User: This site poses a mixed chemical problem. Greasy strand faces need covering, but acidic side chains and strand backbone lie among them, and those want charge or hydrogen bonds in return. The target is a cupin domain-containing protein, and the binder is a 63-residue minibinder.
Target sequence: MKYPRLYSDEHGESHFEDLEIKYHTVDFAPPAPPLDVFILGSTEQCSILRAKPGWQGEWHSAPFRQLHFYLSGEIEAEVSDGEVRRISAGSIALVEDTSGKGHRSRVVGSSEVIIAVVKLNDLLNLP
Starting binder: MDDKRESISDFMKKSVKDPDVKFSPFYLSFPLKDGQFANIFPYEKKGKKKFLVVLVKINKKNQ

Computed backbone of the complex, before any changes:
């Protein structure tokens, strides 16, 4: 699974890059078949955000590193290098543009956007 | 050695680098596309409540 990462470069420009999920196979509940899993990170805070149709945000950097799980609707996100992406329900985004010019976004279409936001204190290294 | 028998519990404990950690039996699961889920497992480390974010994919072709 590929997912976008928003980040700032050393000059304060923000960009997207694609990250890839490299799953590990584990026994979850034997004798049931094994599952594929991947550790994204840990958090002390999880929030649910809701944005109504017509919502538009101003340019800002992220206040902290965070994961977004999009649960409904669609947003359009723009980074300062001019790249624009549409992110819809069922998607992940890693938001790490914590300095510099940041990004802006808006709700697309007539459906509300619901996002589960996970604050990242660190990213865990896998063995 | 064969490590394909690693349990989800052992895998998660290694990921937080704490063999004595206890994960809650209750967790949140958010559906994602293509048969994937984001699971959030509560746990405690050094007296702080934390949440481990784990992606899970159900492999329907596992034979």
């Amino acid at each position: 699974m590929k997912y976008p990462r928003l980040y700032s470069d050393e000059h304060g420009e923000s960009h997207f890059e694609d990250l890839e999920i490299k799953y590990h196979t584990v026994d979850f509940a034997p004798p049931a078949p094994p599952l594929d899993v991947f550790i994204l990170g840990s958090t002390e805070q999880c929030s649910i955000l809701r944005a109504k149709p017509g919502w538009q945000g101003e340019w800002h950097s992220a206040p902290f590193r965070q994961l977004h799980f999009y649960l409904s609707g669609e947003i359009e996100a723009e980074v300062s290098d001019g790249e624009v992406r549409r992110i819809s329900a069922g998607s992940i985004a890693l938001v790490e543009d914590t300095s510099g010019k940041g990004h802006r976004s808006r709700v697309v279409g007539s459906s509300e956007v619901i996002i589960a936001v996970v604050k990242l204190n660190d990213l865990l290294n896998l063995p | 050695m064969d490590d394909k028998r690693e349990s989800i519990s052992d895998f998660m404990k290694k990921s937080v680098k704490d063999p004595d950690v206890k994960f809650s039996p209750f967790y949140l699961s958010f559906p994602l596309k293509d048969g994937q889920f984001a699971n959030i497992f509560p746990y405690e480390k050094k007296g702080k409540k934390k949440f481990l974010v784990v992606l899970v994919k159900i492999n329907k072709k596992n034979q």
How far can I trust what we say about it?

Expert: Treat it all as modelling. The structures are computed, and the binding effects, however plausible, are predictions that no experiment here has tested.

User: Start with the mutant S15A + F51S. Binder S15, on helix 1, packs on the target's I39. Binder F51, on strand 3, packs on the target's T43 and E44 and shares a backbone-to-backbone H-bond with T43. What happens?

Expert: Predicted binding is greatly improved, so this mutant becomes the running best. A15 still packs on I39, and S51 keeps the backbone H-bond while giving up the side-chain packing. Binder F30 and I40 both gain contact with the target's C46. A plausible reading is that small side chains suit both spots, greasy against I39 and polar beside T43 and E44, but the pair is not separated.

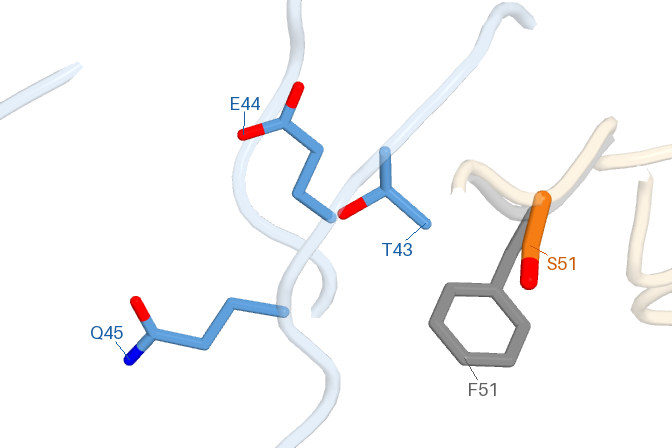
F51S on the binder near the target's T43, E44 and Q45, with the old side chain in gray, the new one in orange and the target in blue. These views use one predicted model apiece and draw its polar contacts as dashes; only those that persist from model to model count as bonds in the text.

User: Next, R5G + Q36M. Binder R5, in a loop, packs on the target's T25, V26, D27 and P34 and forms a salt bridge with D27. Binder Q36, on strand 2, packs on the target's M1 and H-bonds to Y23.

Expert: This mutant is less likely to bind, by the model, and the running best stands. G5 hardly meets D27, while M36 trades its H-bond for packing on the target's I21 and Y23. Binder I8 also loses its backbone H-bond with D27. Glycine has no charge to offer D27, which may be part of the cost, though Q36M could contribute too.

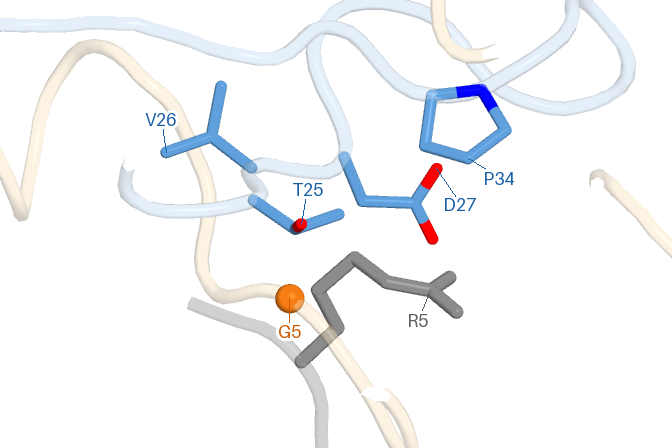
R5G on the binder, with the target's T25, V26, D27 and P34.

User: What if position 5 takes an aromatic instead? R5Y alone replaces that same arginine, with its salt bridge to the target's D27.

Expert: Predicted binding is reduced, and the mutation is not kept. Y5 packs only on the target's V26. The salt bridge is gone, and so are the backbone H-bonds that binder E6 and I8 make with D27. With a single mutation the loss belongs to position 5, probably because tyrosine cannot replace arginine's positive charge beside an aspartate.

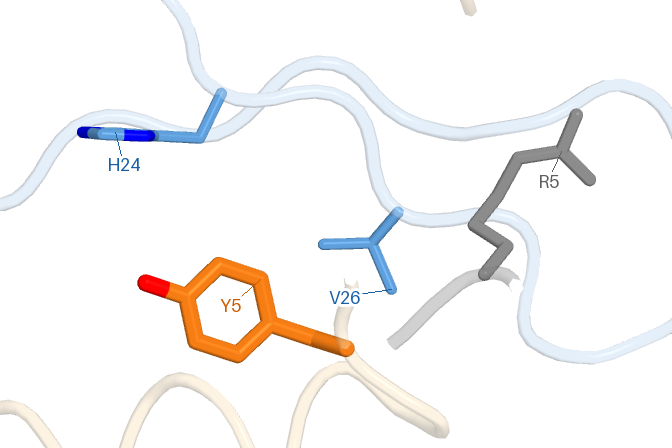
R5Y on the binder near the target's H24 and V26, with the old binder laid onto the new pose.

User: Now L55A. Binder L55, in the middle of strand 3, packs on the target's I21, Y23, L40 and I92, and its backbone H-bonds with F38.

Expert: By the model, the alanine version is more likely to bind, and it becomes the running best. A55 holds on to I21, Y23, L40 and the backbone H-bond, losing only I92. Elsewhere, binder K33 reaches the target's M1 and Q36 packs on Y23. Leucine may simply be larger than this spot needs, though the contacts alone don't prove it.

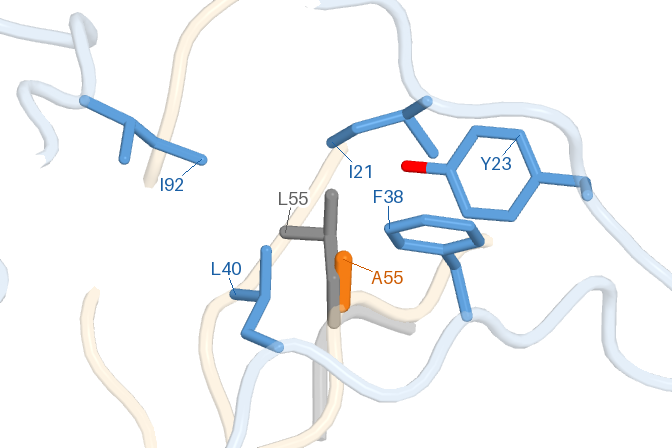
L55A on the binder, with the target's I21, Y23, F38, L40 and I92.

User: Further along strand 3, take K57P + I58L. Binder K57 packs on the target's Y23 and D36 and has a backbone H-bond with D36. Binder I58 only grazes P33, P34 and L35.

Expert: Predicted binding drops sharply, and the running best is unchanged. The model can't place this mutant with any confidence, so there are no new contacts to read. Proline generally fits poorly in a strand that pairs through its backbone, which makes K57P the likelier culprit, but the two mutations are not tested apart here.

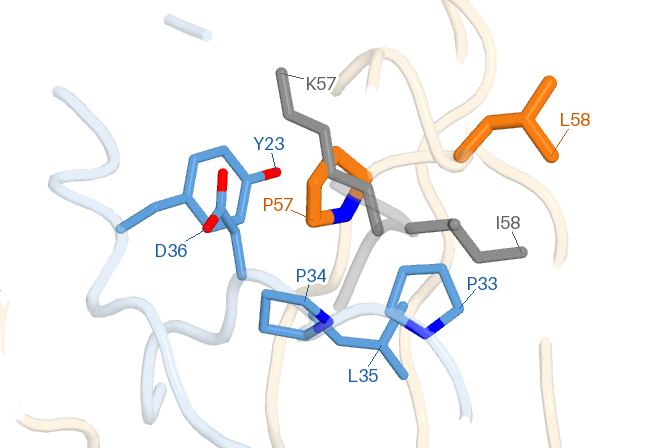
K57P and I58L on the binder, around the target's Y23, P33, P34, L35 and D36.

User: Then I8L + I40L, which swaps one greasy shape for another twice. Binder I8, on helix 1, packs on the target's V26 and F28 and has a backbone H-bond with D27. Binder I40, on strand 2, packs on C46.

Expert: Predicted binding is improved, and both leucines are carried forward in a new running best. The listed contacts are identical before and after, so they don't explain the gain. Leucine keeps both positions greasy, and a subtler difference in fit is possible, but which mutation matters is unknown.

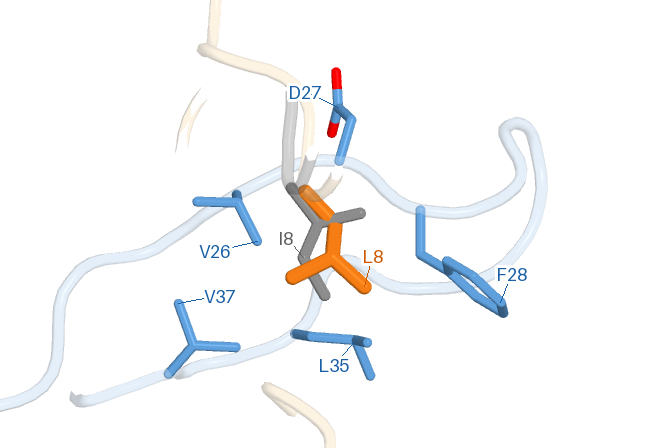
I8L on the binder, facing the target's V26, D27, F28, L35 and V37.

User: Back to position 51, with S51E. The serine's recorded contact is its backbone H-bond with the target's T43.

Expert: The mutant is much less likely to bind, by the model, so serine stays. No trustworthy pose comes out, and even the backbone H-bond can't be counted on. The target's E44 is close by, so a second negative charge probably meets repulsion.

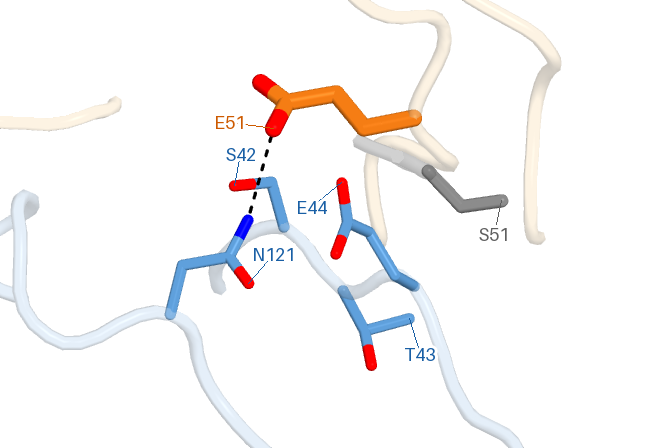
S51E on the binder, near the target's S42, T43, E44 and N121.

User: And K57M? In the running best, binder K57 packs on the target's Y23 and keeps its backbone H-bond with D36.

Expert: Predicted binding is strongly reduced, and K57 remains in the running best. M57 turns to the target's F28 and V37, losing both Y23 and the H-bond with D36. Methionine is greasy and uncharged, so it probably suits the surroundings of acidic D36 less well than lysine does. This time no second mutation clouds the result.

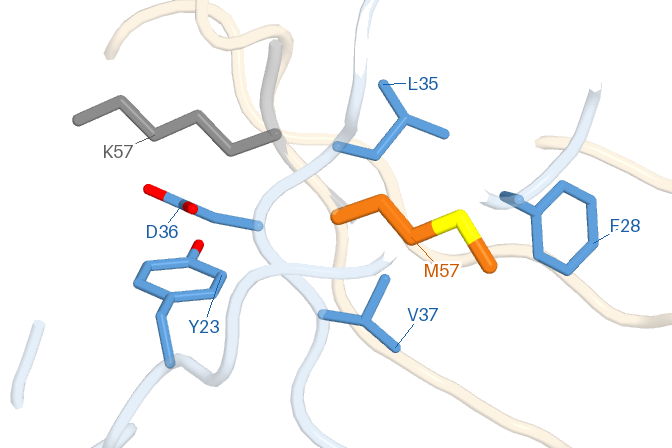
K57M on the binder, with the target's Y23, F28, L35, D36 and V37.

User: Consider R5F + V56L. Binder R5 still has its salt bridge to the target's D27 and packs on T25, V26, D27 and P34. Binder V56, on strand 3, packs on L35.

Expert: This one falls far below the running best in predicted binding, and neither mutation is kept. F5 has only a slight touch on the target's P127, and L56 moves from L35 to V37. Binder E6 and L8 lose their backbone H-bonds with D27. Losing the charge opposite D27 again looks costly, though V56L may share the blame.

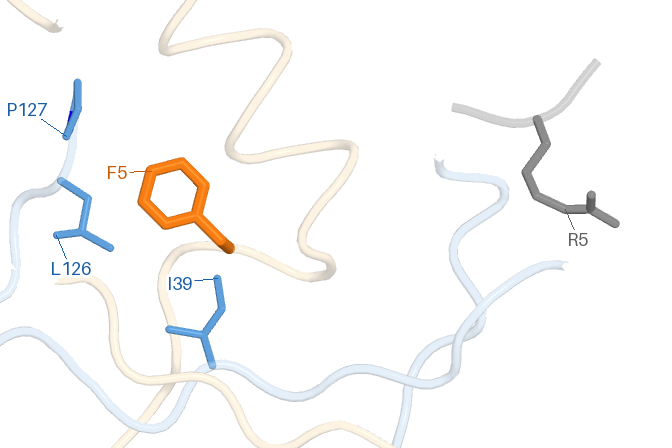
R5F on the binder near the target's I39, L126 and P127, with the old binder laid onto the new pose.

User: What about a charge on the greasy side of helix 1, with F11R? Binder F11 packs on the target's H24, V26, V37 and I39.

Expert: Predicted binding is reduced, and phenylalanine stays. R11 gives up all four contacts and just brushes the target's L126. Binder R5 also loses its packing on T25, V26 and D27. A charged side chain is probably a poor match for a patch built largely of valine and isoleucine.

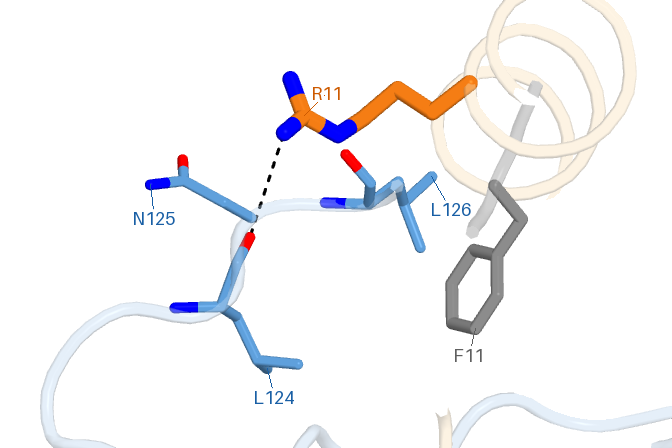
F11R on the binder near the target's L124, N125 and L126, with the old binder laid onto the new pose.

User: Try K17G. Binder K17 sits in a loop, where its side chain H-bonds to the backbone of the target's N125 and packs on that residue.

Expert: Predicted binding is essentially unchanged, so the running best keeps its lysine. G17 scarcely meets N125, and the H-bond is gone. That contact therefore seems to add little in the model, perhaps because a lone polar contact counts for less than the greasy core.

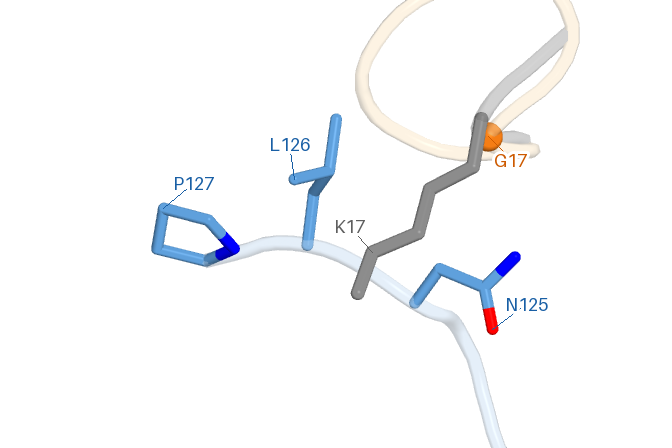
K17G on the binder, by the target's N125, L126 and P127.

User: Now L32D + K57G. Binder L32, on strand 1, packs on the target's F69, G90 and I92. Binder K57 packs on Y23 and has its backbone H-bond with D36.

Expert: By the model, this mutant is far less likely to bind, and the running best holds. D32 hardly touches G90 and loses F69 and I92. G57 keeps the backbone H-bond but not Y23, and binder F30 lets go of the target's C46 and I48. A charged aspartate among greasy residues is a likely problem, yet the loss of lysine at 57 may matter as well.

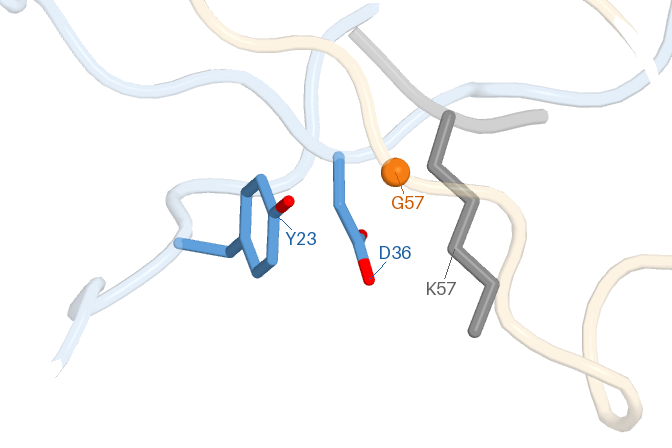
K57G on the binder, beside the target's Y23 and D36.

User: A gentler change is L52I. Binder L52, on strand 3, packs on the target's I39.

Expert: No real change in predicted binding, and leucine stays in the running best. I52 packs on I39 just as L52 does. The two side chains are similarly sized and equally greasy, which probably explains the tie.

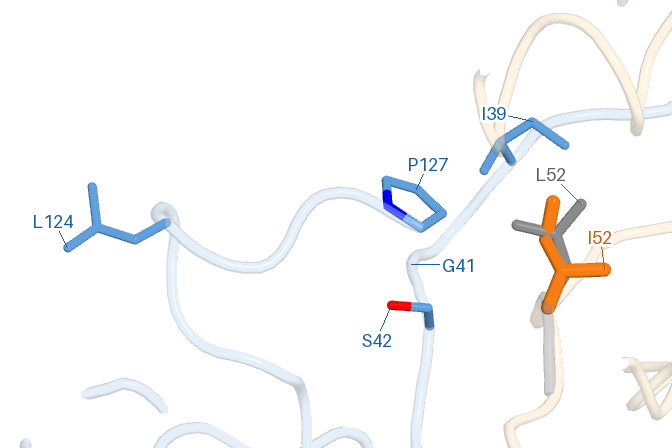
L52I on the binder, with the target's I39, G41, S42, L124 and P127.

User: Next door is V53I. Binder V53 has backbone H-bonds with the target's L40 and G41 and packs on L40, G41, S42, T43 and F69.

Expert: Again predicted binding is unchanged, and valine remains. I53 keeps every one of those contacts and adds the target's L67 and V118. The slightly larger greasy side chain is evidently tolerated, but the extra packing earns no predicted gain.

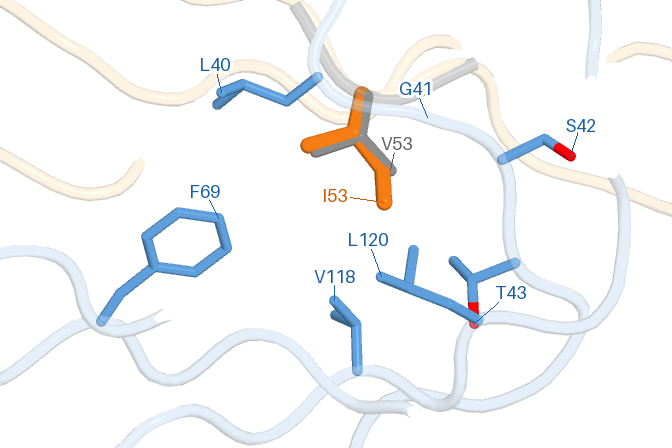
V53I on the binder, among the target's L40, G41, S42, T43, F69, V118 and L120.

User: Then L40V + S51I. Binder L40 packs on the target's C46, and binder S51 has its backbone H-bond with T43.

Expert: Predicted binding collapses relative to the running best, which stays as it is. The model finds no pose it can stand behind, so the new contacts are unknown. Isoleucine puts a greasy side chain where polar serine sits near T43 and E44, which may be the larger fault, but L40V can't be cleared.

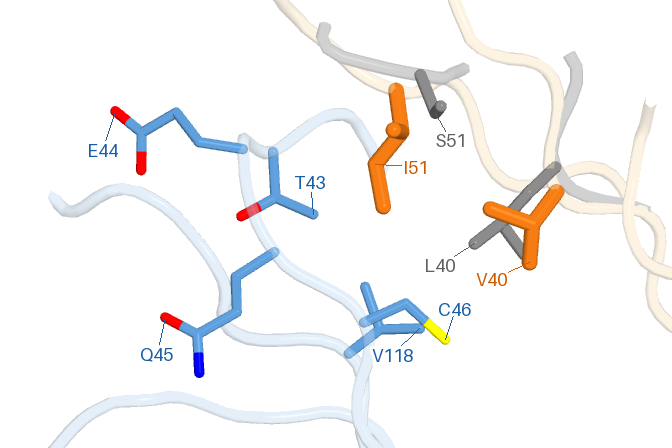
L40V and S51I on the binder, near the target's T43, E44, Q45, C46 and V118.

User: Consider K17W + V53T. Binder K17 H-bonds to the backbone of the target's N125. Binder V53 packs on L40, G41, S42, T43 and F69, with backbone H-bonds to L40 and G41.

Expert: The mutant is much less likely to bind, by the model, and is set aside. The whole pose shifts: W17 and T53 both end up on the target's I39, and position 53 loses its backbone H-bonds. Binder K49 gains a salt bridge with E44, which doesn't rescue the prediction. Threonine's polarity may suit the greasy neighbours of position 53 poorly, but bulky W17 could equally be responsible.

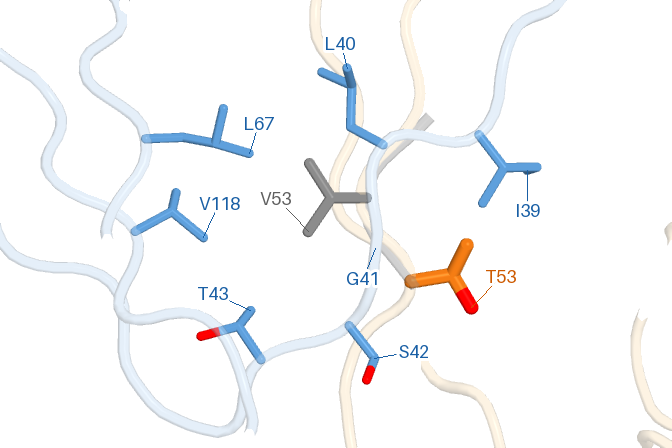
V53T on the binder, with the target's I39, L40, G41, S42, T43, L67 and V118.

User: What about K48V + K49R? Both binder lysines are on strand 3 and come only lightly near the target's E44.

Expert: Predicted binding is about the same, so the lysines stay. V48 now packs on E44, while R49 still makes only slight contact. R49 keeps its positive charge, and neither original lysine had much contact to lose, which fits the flat result.

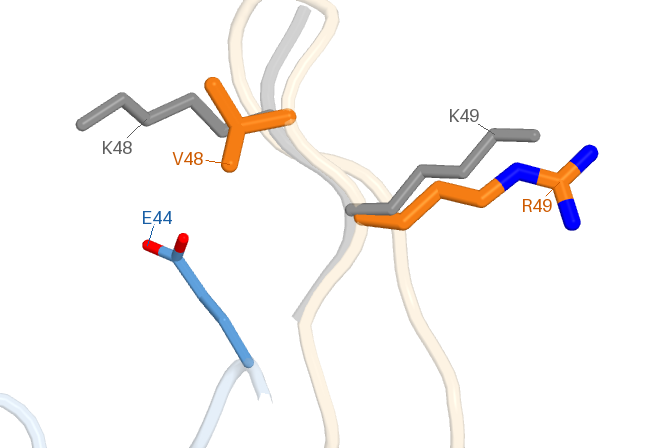
K48V and K49R on the binder, near the target's E44.

User: And K33H? Binder K33, on strand 1, packs on the target's M1 and G90 and has a backbone H-bond with G90.

Expert: Predicted binding doesn't move, and lysine is retained. H33 keeps both the packing and the backbone H-bond at G90, losing only M1. The surviving backbone link may be what counts here, more than the side chain.

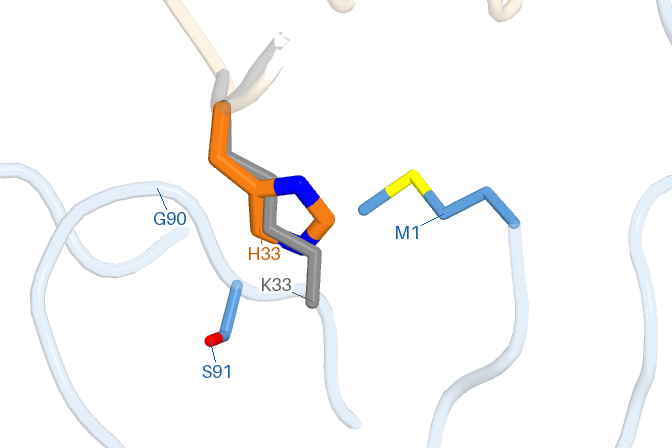
K33H on the binder, next to the target's M1, G90 and S91.

User: So which design stands at the end?

Expert: The best is the running best set by I8L + I40L, which also carries S15A, F51S and L55A. The model rates it far more likely to bind than the start, and is confident of its interface.
Final binder: MDDKRESLSDFMKKAVKDPDVKFSPFYLSFPLKDGQFANLFPYEKKGKKKSLVVAVKINKKNQ

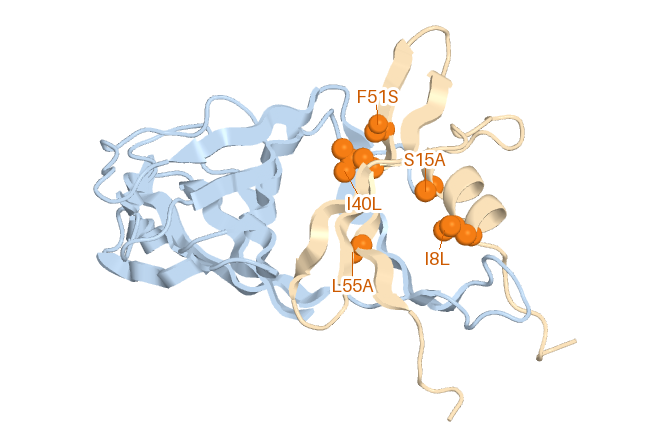
The whole final complex, with the target in pale blue, the binder in pale orange and the side chains that differ from the start as orange spheres.

User: What does this target want from a binder, then?

Expert: The predictions favor a greasy core with well-placed charge and small residues at its margins.

On the binder's helix side, keep arginine at 5 to pair with the target's D27; glycine, tyrosine and phenylalanine all do worse, and tyrosine does so alone. Keep F11 against V26, V37 and I39, and avoid charge there. Leucine at 8 and alanine at 15 look favorable, though each arrives with a partner.

On the strands, position 51 favors small, polar serine beside T43 and E44. Glutamate fails alone, isoleucine fails in a pair, and the original phenylalanine gives way in a winning pair. Position 55 favors alanine over leucine. Keep lysine at 57, near Y23 and D36: methionine alone is costly, and the mutants with proline or glycine fare badly too. Positions 52 and 53 accept leucine or isoleucine, and valine or isoleucine, respectively. Greasy residues at 32 and 40 look sensible, but the evidence comes from paired mutations.

Positions 17, 33, 48 and 49 look more forgiving, at least for the changes K17G, K33H and K48V + K49R. Above all, the predictions favor protecting the strand backbone H-bonds while avoiding acid near E44 and charge in the greasy core.